The target is a 3D domain-containing protein from the bacterial family Caulobacteraceae. The site lies across several of its strands and their neighbouring loops, and the binder is a nanobody (VHH).

Target sequence: MAPLAAAEAREPEWRMRATLYHQGGGGAGPRDSLGCPPVAMRTAATDRNVAPRRSIIFIRETVGIRMPDGSLHDGVWYVSDTGPAIRGQRIDLFTGMGRSSMDPIMHLNTDHLSVVRLGTFEGCPPRD

Starting nanobody: EVQLVESGGGLVQAGGSLRLSCVASGITISKRTMAWYRQPPGNERDWVATIVLEHQIYADSVKGRFTVSRDNAKNTLYLQMNSLEPEDTATYYCWDRDDNIWGQGTLVTVSS

Predicted complex (target, then binder):
């Protein structure tokens, strides 16, 4: 069984420019493009022709970012959303409720992030 | 209904090894996203390792020393910890990401 670090050296990796979105006037409604409630620091929006909906992805630069519950992020996100401006090698990261939800991850806004597809999930992203 | 019960913690000398177990009930873990986190004394909960589908993901501080795995027949998640350092001292928690269920934790103390 190979560790993911070794697997990452062998797997294709995208470089996606990241932006952020949130509920409460920040681009997110109560349901994402699959009809799922968005999950803070877990739901992502992509161009579906690049990373299809229901992709499980690992975003290396998000490892260690502080989660709302005080724990640290493991880098795992769930592609459940789309957006009219989210095209090509671009990813939009859902941060939660209100503008302040972006604060822990703001340093990655407009950066190009390392994204690896791990597989697929069924239904909706797991809730917190 | 769903419970996660960690065990295997204890006092160990630096350089030693421990294997933590997390026995699940009320769910079948074989395809779930599961993780280990740890909370060092006086600190916030840190991510250690995640198992998602066939992939294992590790925090940089434990890569090469720790291995996460699961035994589907025993419905048990493991964390094999080798080359332990005093900085690994923490309460270790098992987490079921899919149902957002945490165990109660098992204390690991690494003495120098």
């Amino acid at each position: 069984m190979a560790p993911l670090a070794a697997a990452e050296a062998r797997e294709p990796e995208w470089r996606m420019r990241a932006t952020l979105y949130h509920q409460g006037g920040g681009g997110a409604g109560p349901r994402d493009s699959l009809g799922c409630p968005p999950v803070a620091m877990r739901t992502a929006a992509t161009d579906r022709n690049v990373a299809p909906r229901r992709s499980i992805i690992f975003i290396r630069e998000t490892v260690g970012i502080r989660m709302p519950d005080g724990s640290l992020h493991d880098g795992v996100w769930y592609v459940s959303d789309t957006g009219p401006a989210i095209r090509g090698q671009r990813i939009d990261l859902f941060t939660g409720m209100g503008r302040s939800s972006m604060d822990p991850i703001m340093h990655l806004n407009t950066d190009h992030l390392s994204v690896v597809r791990l597989g697929t999930f069924e239904g909706c992203p797991p809730r917190d | 209904e769903v419970q996660l019960v960690e065990s295997g913690g204890g006092l160990v000398q630096a350089g030693g090894s421990l294997r933590l177990s997390c026995v699940a009930s009320g769910i079948t873990i074989s395809k779930r996203t599961m993780a280990w986190y740890r909370q060092p004394p006086g600190n916030e909960r840190d991510w250690v390792a995640t198992i998602v589908l066939e992939h294992q993901i590790y925090a940089d501080s434990v890569k090469g020393r720790f291995t996460v795995s699961r035994d589907n027949a025993k419905n048990t998640l493991y964390l094999q910890m080798n080359s332990l350092e005093p900085e690994d001292t923490a309460t270790y928690y098992c987490w079921d990401r899919d149902d957002n269920i945490w165990g109660q934790g098992t204390l690991v103390t690494v003495s120098s």

Residues are numbered sequentially along each chain, not by an antibody scheme. All structures and effects described here are predicted, and none rests on a binding measurement.

In the starting model, binder CDR2 residues V52, L53, H55 and I57 cover a largely hydrophobic patch formed by target I56, F58, L118 and G119. Binder T50 hydrogen-bonds to target D74, while CDR3 reaches the target's C-terminal residues P126 to D128. The framework adds contacts with target V63, R66, L72 and D74.

## Candidate 1: I57L

With the CDR2 swap I57L, predicted binding is much weaker. Binder I57 rests against target F58, whereas the leucine variant cannot be placed reliably. The two side chains share size and hydrophobicity, so the shape of isoleucine may matter here. The starting design remains the current lead.

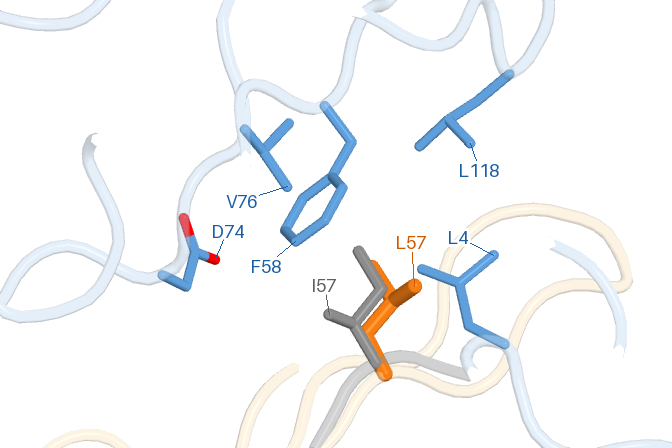
I57L is overlaid on the earlier pose near target F58, V76 and L118, with the old side chain in gray, the new one in orange and target residues in blue. Only one of the repeated predictions is pictured each time, with dashes for its possible hydrogen bonds; the text counts only contacts that most of the models share.

## Candidate 2: R97E

R97E, in CDR3, is expected to reduce affinity sharply. Although close to the like-charged target R42, binder R97 forms a salt bridge with target D128 and hydrogen-bonds to the backbone of P126 and R127. The variant has no dependable binding geometry. Glutamate might suit R42, but probably fits poorly among the target's nearby acidic groups.

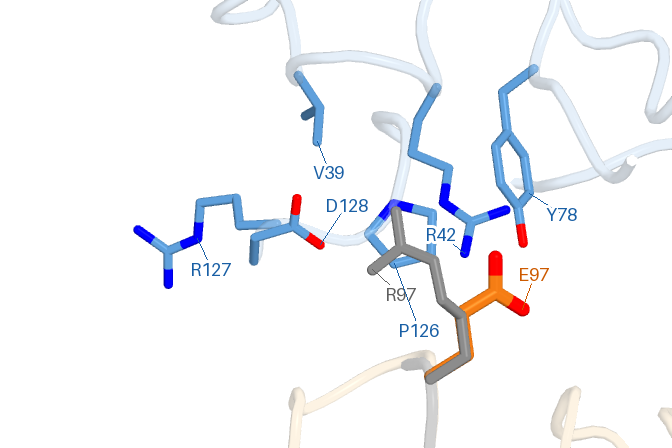
R97E is overlaid on the earlier pose beside target R42, P126, R127 and D128.

## Candidate 3: D98F

The CDR3 swap D98F is expected to hurt binding severely. Binder D98 only grazes target P126, and the position of the phenylalanine variant is uncertain. This marginal contact does not explain so large an effect.

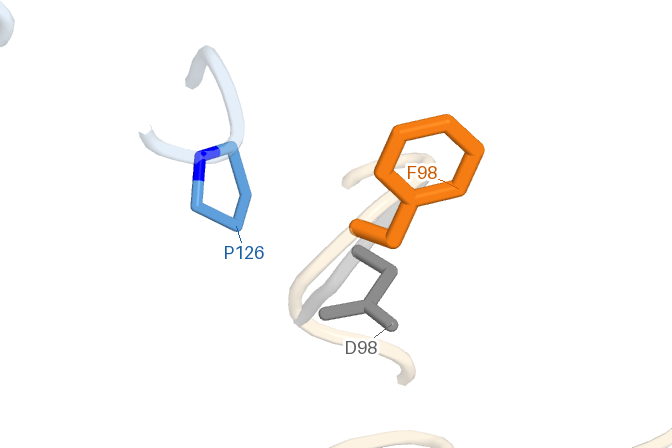
D98F is shown on the earlier pose with target P126.

## Candidate 4: I29V and L53E

Together, I29V in CDR1 and L53E in CDR2 make predicted binding much stronger. Binder position 29 has no persistent target contact before or after. Binder L53 lies against target I56 and G119; E53 keeps G119, gives up I56 and hydrogen-bonds to the backbone of target T120. Elsewhere, binder R97 loses its hydrogen bond to target R127.

A polar group at the rim of the hydrophobic patch plausibly accounts for the gain, but neither swap is tested alone. Both are carried forward in the current lead.

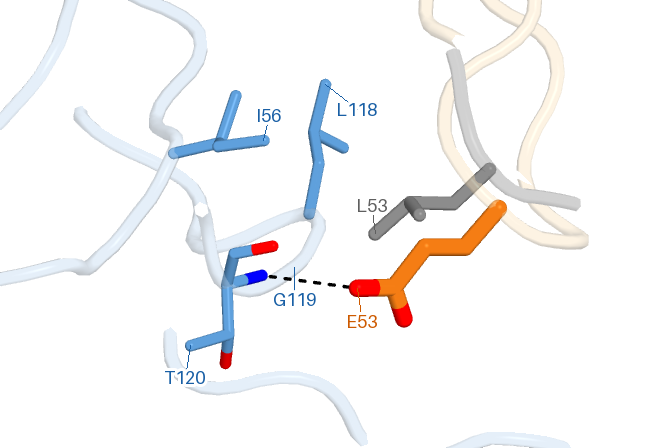
L53E is shown with target I56, L118, G119 and T120.

## Candidate 5: V52L and I57R

Combining V52L and I57R in CDR2 is expected to reduce affinity greatly. Binder V52 contacts target I56 and L118, and binder I57 contacts target F58 and L118. No reliable complex emerges for the variant. Extra bulk at 52 or a charge against this nonpolar surface could each be responsible.

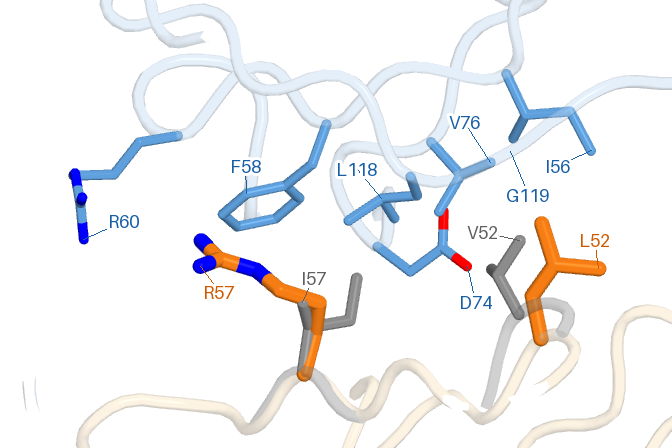
V52L and I57R are overlaid on the earlier pose near target I56, F58, R60 and L118.

## Candidate 6: H55Y

H55Y, in CDR2, is expected to enhance affinity. Binder H55 touches target E11 and L118 and hydrogen-bonds to the L118 backbone. Y55 still touches L118, but also lies against target A5, A7 and R10, and its hydrogen bond goes to R10. The longer aromatic side chain and its hydroxyl appear to link the strand patch to the target's N-terminal segment.

The nanobody also shifts. Binder D46 gains a hydrogen bond to the backbone of target L72, while binder W47 and I51 gain contacts with target L72 and L4, respectively. Binder K63 no longer sits near the like-charged target R60, and binder R97 loses its hydrogen bond to target P126 and its salt bridge with D128. The benefit may reflect this whole rearrangement. H55Y joins the current lead.

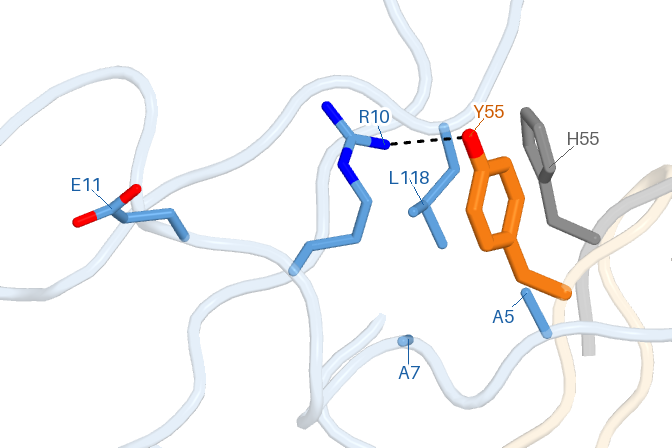
H55Y is shown with target A5, A7, R10, E11 and L118.

## Candidate 7: T50Y and R97Y

When T50Y in CDR2 accompanies R97Y in CDR3, predicted binding is far weaker. In the current lead both positions engage target D74, T50 through a hydrogen bond and R97 through a salt bridge. R97 also lies against target Y78 and P126. The variant finds no clear placement, perhaps because the tyrosines crowd D74 and leave its charge unpaired.

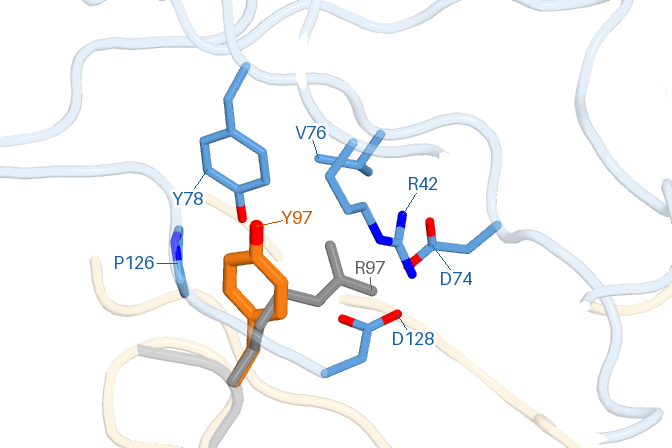
R97Y is overlaid on the earlier pose near target R42, D74, Y78 and P126.

## Candidate 8: T50I

On its own, T50I is expected to hurt binding badly. Binder T50 sits against target D74 and hydrogen-bonds to it, while the variant's contacts cannot be assigned with confidence. Isoleucine keeps the branched shape but is larger and lacks the hydroxyl, which suggests that D74 needs a small polar partner here.

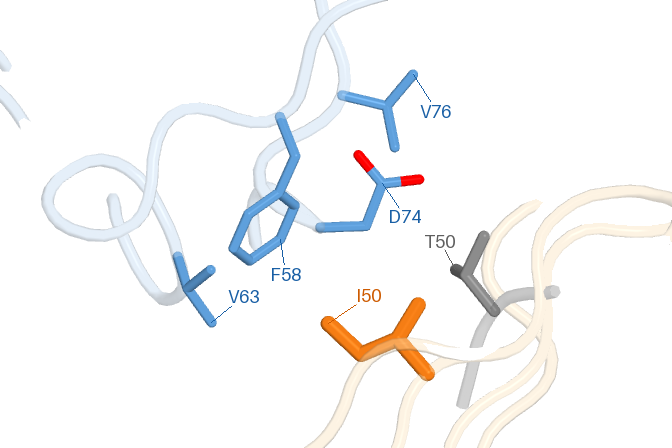
T50I is shown with target F58, V63, D74 and V76.

## Candidate 9: T50V and Y55D

The CDR2 pair T50V and Y55D gives much weaker predicted binding, with no trustworthy model of the complex. Valine matches threonine in size but cannot hydrogen-bond to target D74 through its side chain. Aspartate could in principle pair with target R10, yet lacks the ring that covers target A5, A7 and L118. Either loss could account for the result.

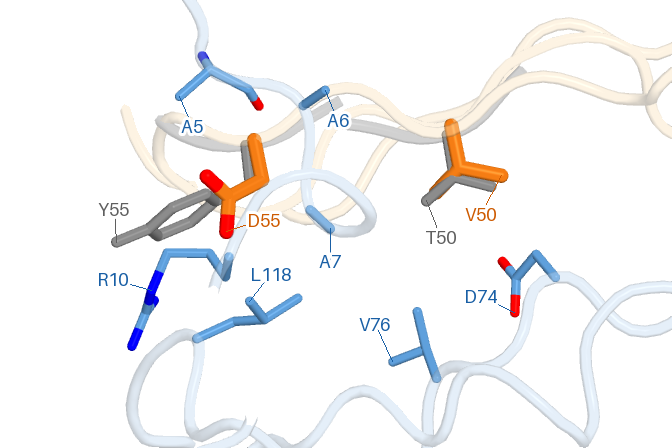
T50V and Y55D are overlaid on the earlier pose near target A7, R10, D74 and L118.

## Candidate 10: I57K and R97K

Introducing two lysines, I57K and R97K, is expected to reduce affinity substantially. The variant's placement is unresolved. Binder I57 contacts target A7 and F58 in the current lead, a nonpolar setting that probably disfavors a charge. K97 stays positive but lacks the flat guanidinium group that may suit target D74 and Y78. The two effects cannot be separated.

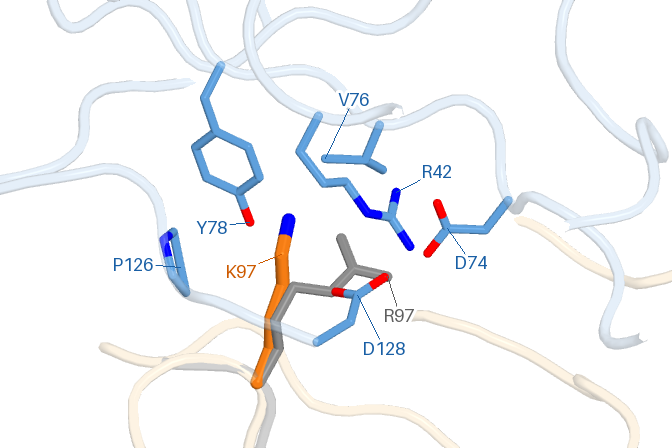
R97K is shown on the earlier pose with target R42, D74, Y78 and P126.

## Candidate 11: Y55S and R97S

With Y55S and R97S, predicted binding is far weaker, and no well-defined complex results. Serine is probably too short either to span target R10 and L118, as binder Y55 does, or to reach target D74, as binder R97 does.

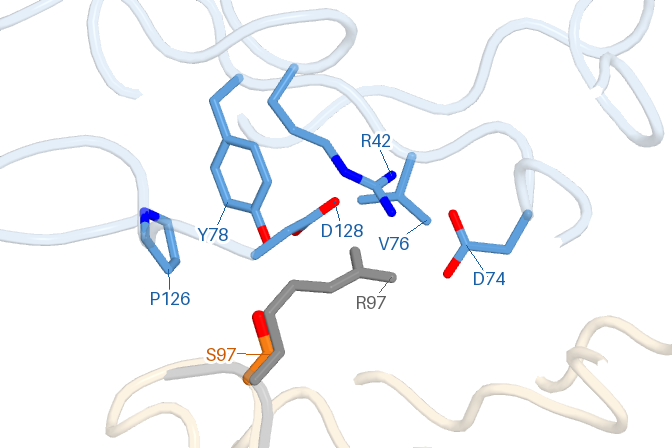
R97S is overlaid on the earlier pose beside target D74, Y78 and P126.

## Candidate 12: T50L and V52H

T50L and V52H, both in CDR2, are expected to hurt binding greatly. The nanobody docks in a different arrangement. Binder position 50 exchanges its hydrogen bond to target D74 for contact with F58, and position 52 leaves target I56 and L118 for F58, R60 and V63. The new contacts apparently do not make up for those lost.

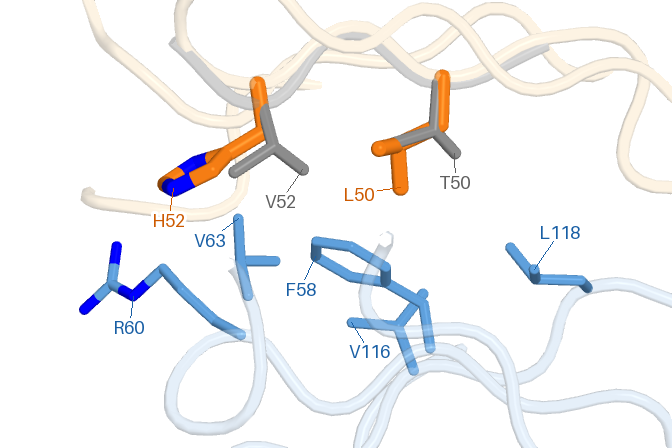
T50L and V52H are shown near target F58, R60 and V63, with the old binder overlaid on the new pose.

## Candidate 13: R97N

The single swap R97N is expected to reduce affinity steeply, and the variant cannot be positioned with confidence. Short, neutral asparagine cannot reproduce the salt bridge with target D74 and may not reach target Y78 or P126. Arginine's length and charge seem to outweigh any repulsion from target R42.

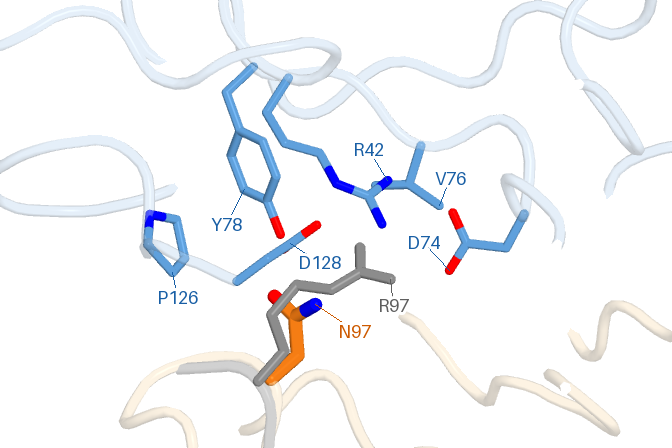
R97N is overlaid on the earlier pose near target R42, D74, Y78 and P126.

## Candidate 14: R97Y and D98G

For the adjacent CDR3 swaps R97Y and D98G, predicted binding is much weaker. The binding geometry becomes uncertain. Tyrosine offers a ring to target Y78 and P126 but no charge for D74. Binder D98 only brushes target P126, although glycine might loosen the loop. Neither swap can be singled out.

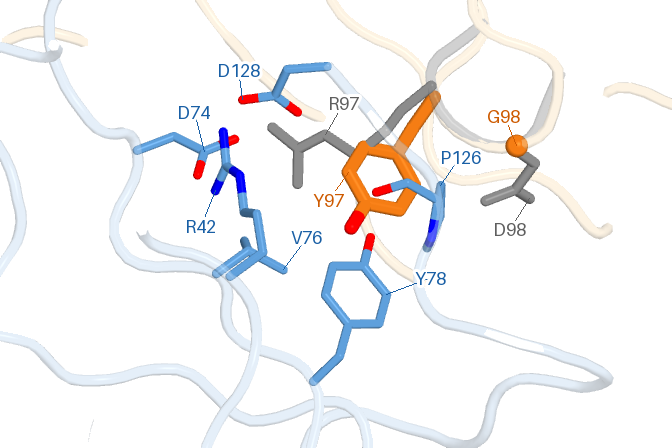
R97Y and D98G are shown on the earlier pose with target D74, Y78, P126 and D128.

## Candidate 15: T50K

T50K is expected to hurt binding severely. Lysine could in principle replace threonine's hydrogen bond to target D74 with a salt bridge, yet no reliable placement emerges. Its long side chain is probably too large for this spot, consistent with a need for a compact hydrogen-bond donor.

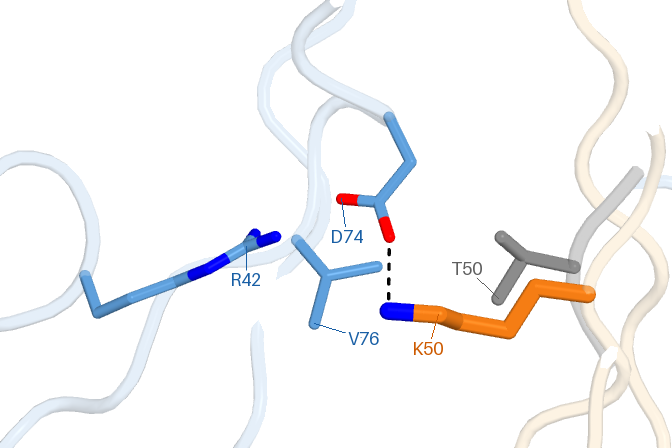
T50K is shown with target R42, D74 and V76.

## Candidate 16: Y55W and A59S

Pairing Y55W with A59S in CDR2 makes predicted binding much weaker. Binder W55 keeps target A7 and L118 and adds E11 and V116, but loses A5 and R10, including the hydrogen bond. Binder A59 lightly touches target L72, whereas S59 has no lasting contact.

As the nanobody shifts, binder R97 regains its earlier contacts with target R42, P126 and D128. However, binder D46 loses its salt bridge with target R66 and its hydrogen bond to L72, and binder I51 leaves target L4. The larger ring may drive this shift, though A59S could contribute.

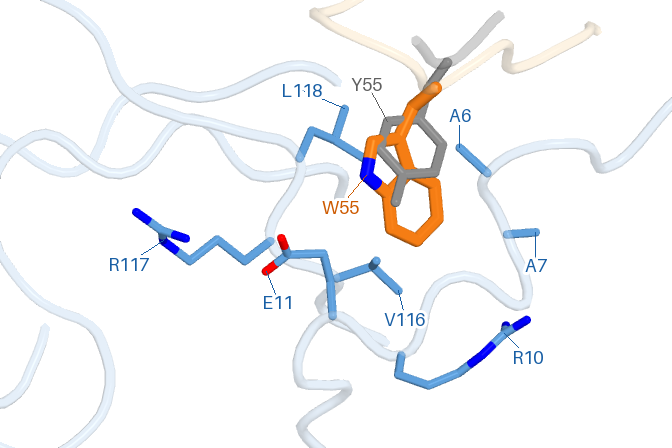
Y55W is shown with target A7, R10, E11, V116 and L118.

## The resulting design

Candidate 6 is the best design overall. It carries I29V, L53E and H55Y, its interface is modelled with confidence, and its predicted binding is much stronger than that of the starting nanobody.

Final sequence: EVQLVESGGGLVQAGGSLRLSCVASGITVSKRTMAWYRQPPGNERDWVATIVEEYQIYADSVKGRFTVSRDNAKNTLYLQMNSLEPEDTATYYCWDRDDNIWGQGTLVTVSS

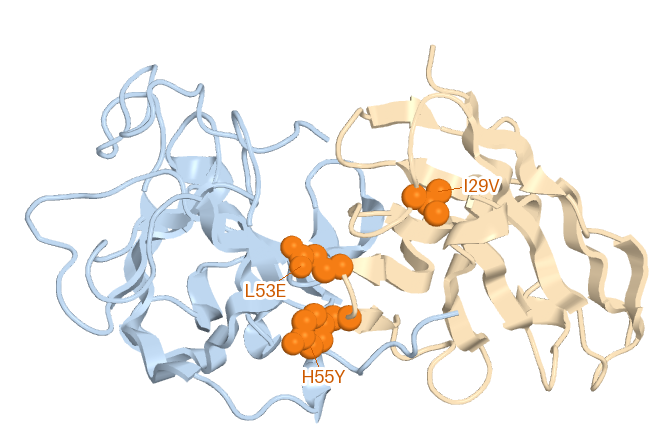
The whole final complex is shown with the target in pale blue, the binder in pale orange and the side chains that differ from the start as orange spheres.

The predictions favor a binder whose CDR2 covers the hydrophobic strands and also holds the target's N-terminal segment. Compact, branched V52 and I57 suit target I56, F58 and L118. Tyrosine at binder 55 joins this patch to target A5, A7 and R10, while binder E54 and Q56 form backbone hydrogen bonds with the same segment. At the rim, binder E53 reaches the backbone of target T120, although its benefit is seen only alongside I29V.

Target D74 appears to be the polar anchor, best served by the small hydroxyl side chain of binder T50 and the long, positive R97. Framework residues D46 and W47 support it through contacts around target R66 and L72 to D74.

The predictions disfavor larger or nonpolar residues at binder 50, replacement of R97, leucine at 57 and phenylalanine at 98. Paired swaps also argue, less directly, against added bulk at 52, positive charge at 57, and small residues or tryptophan at 55.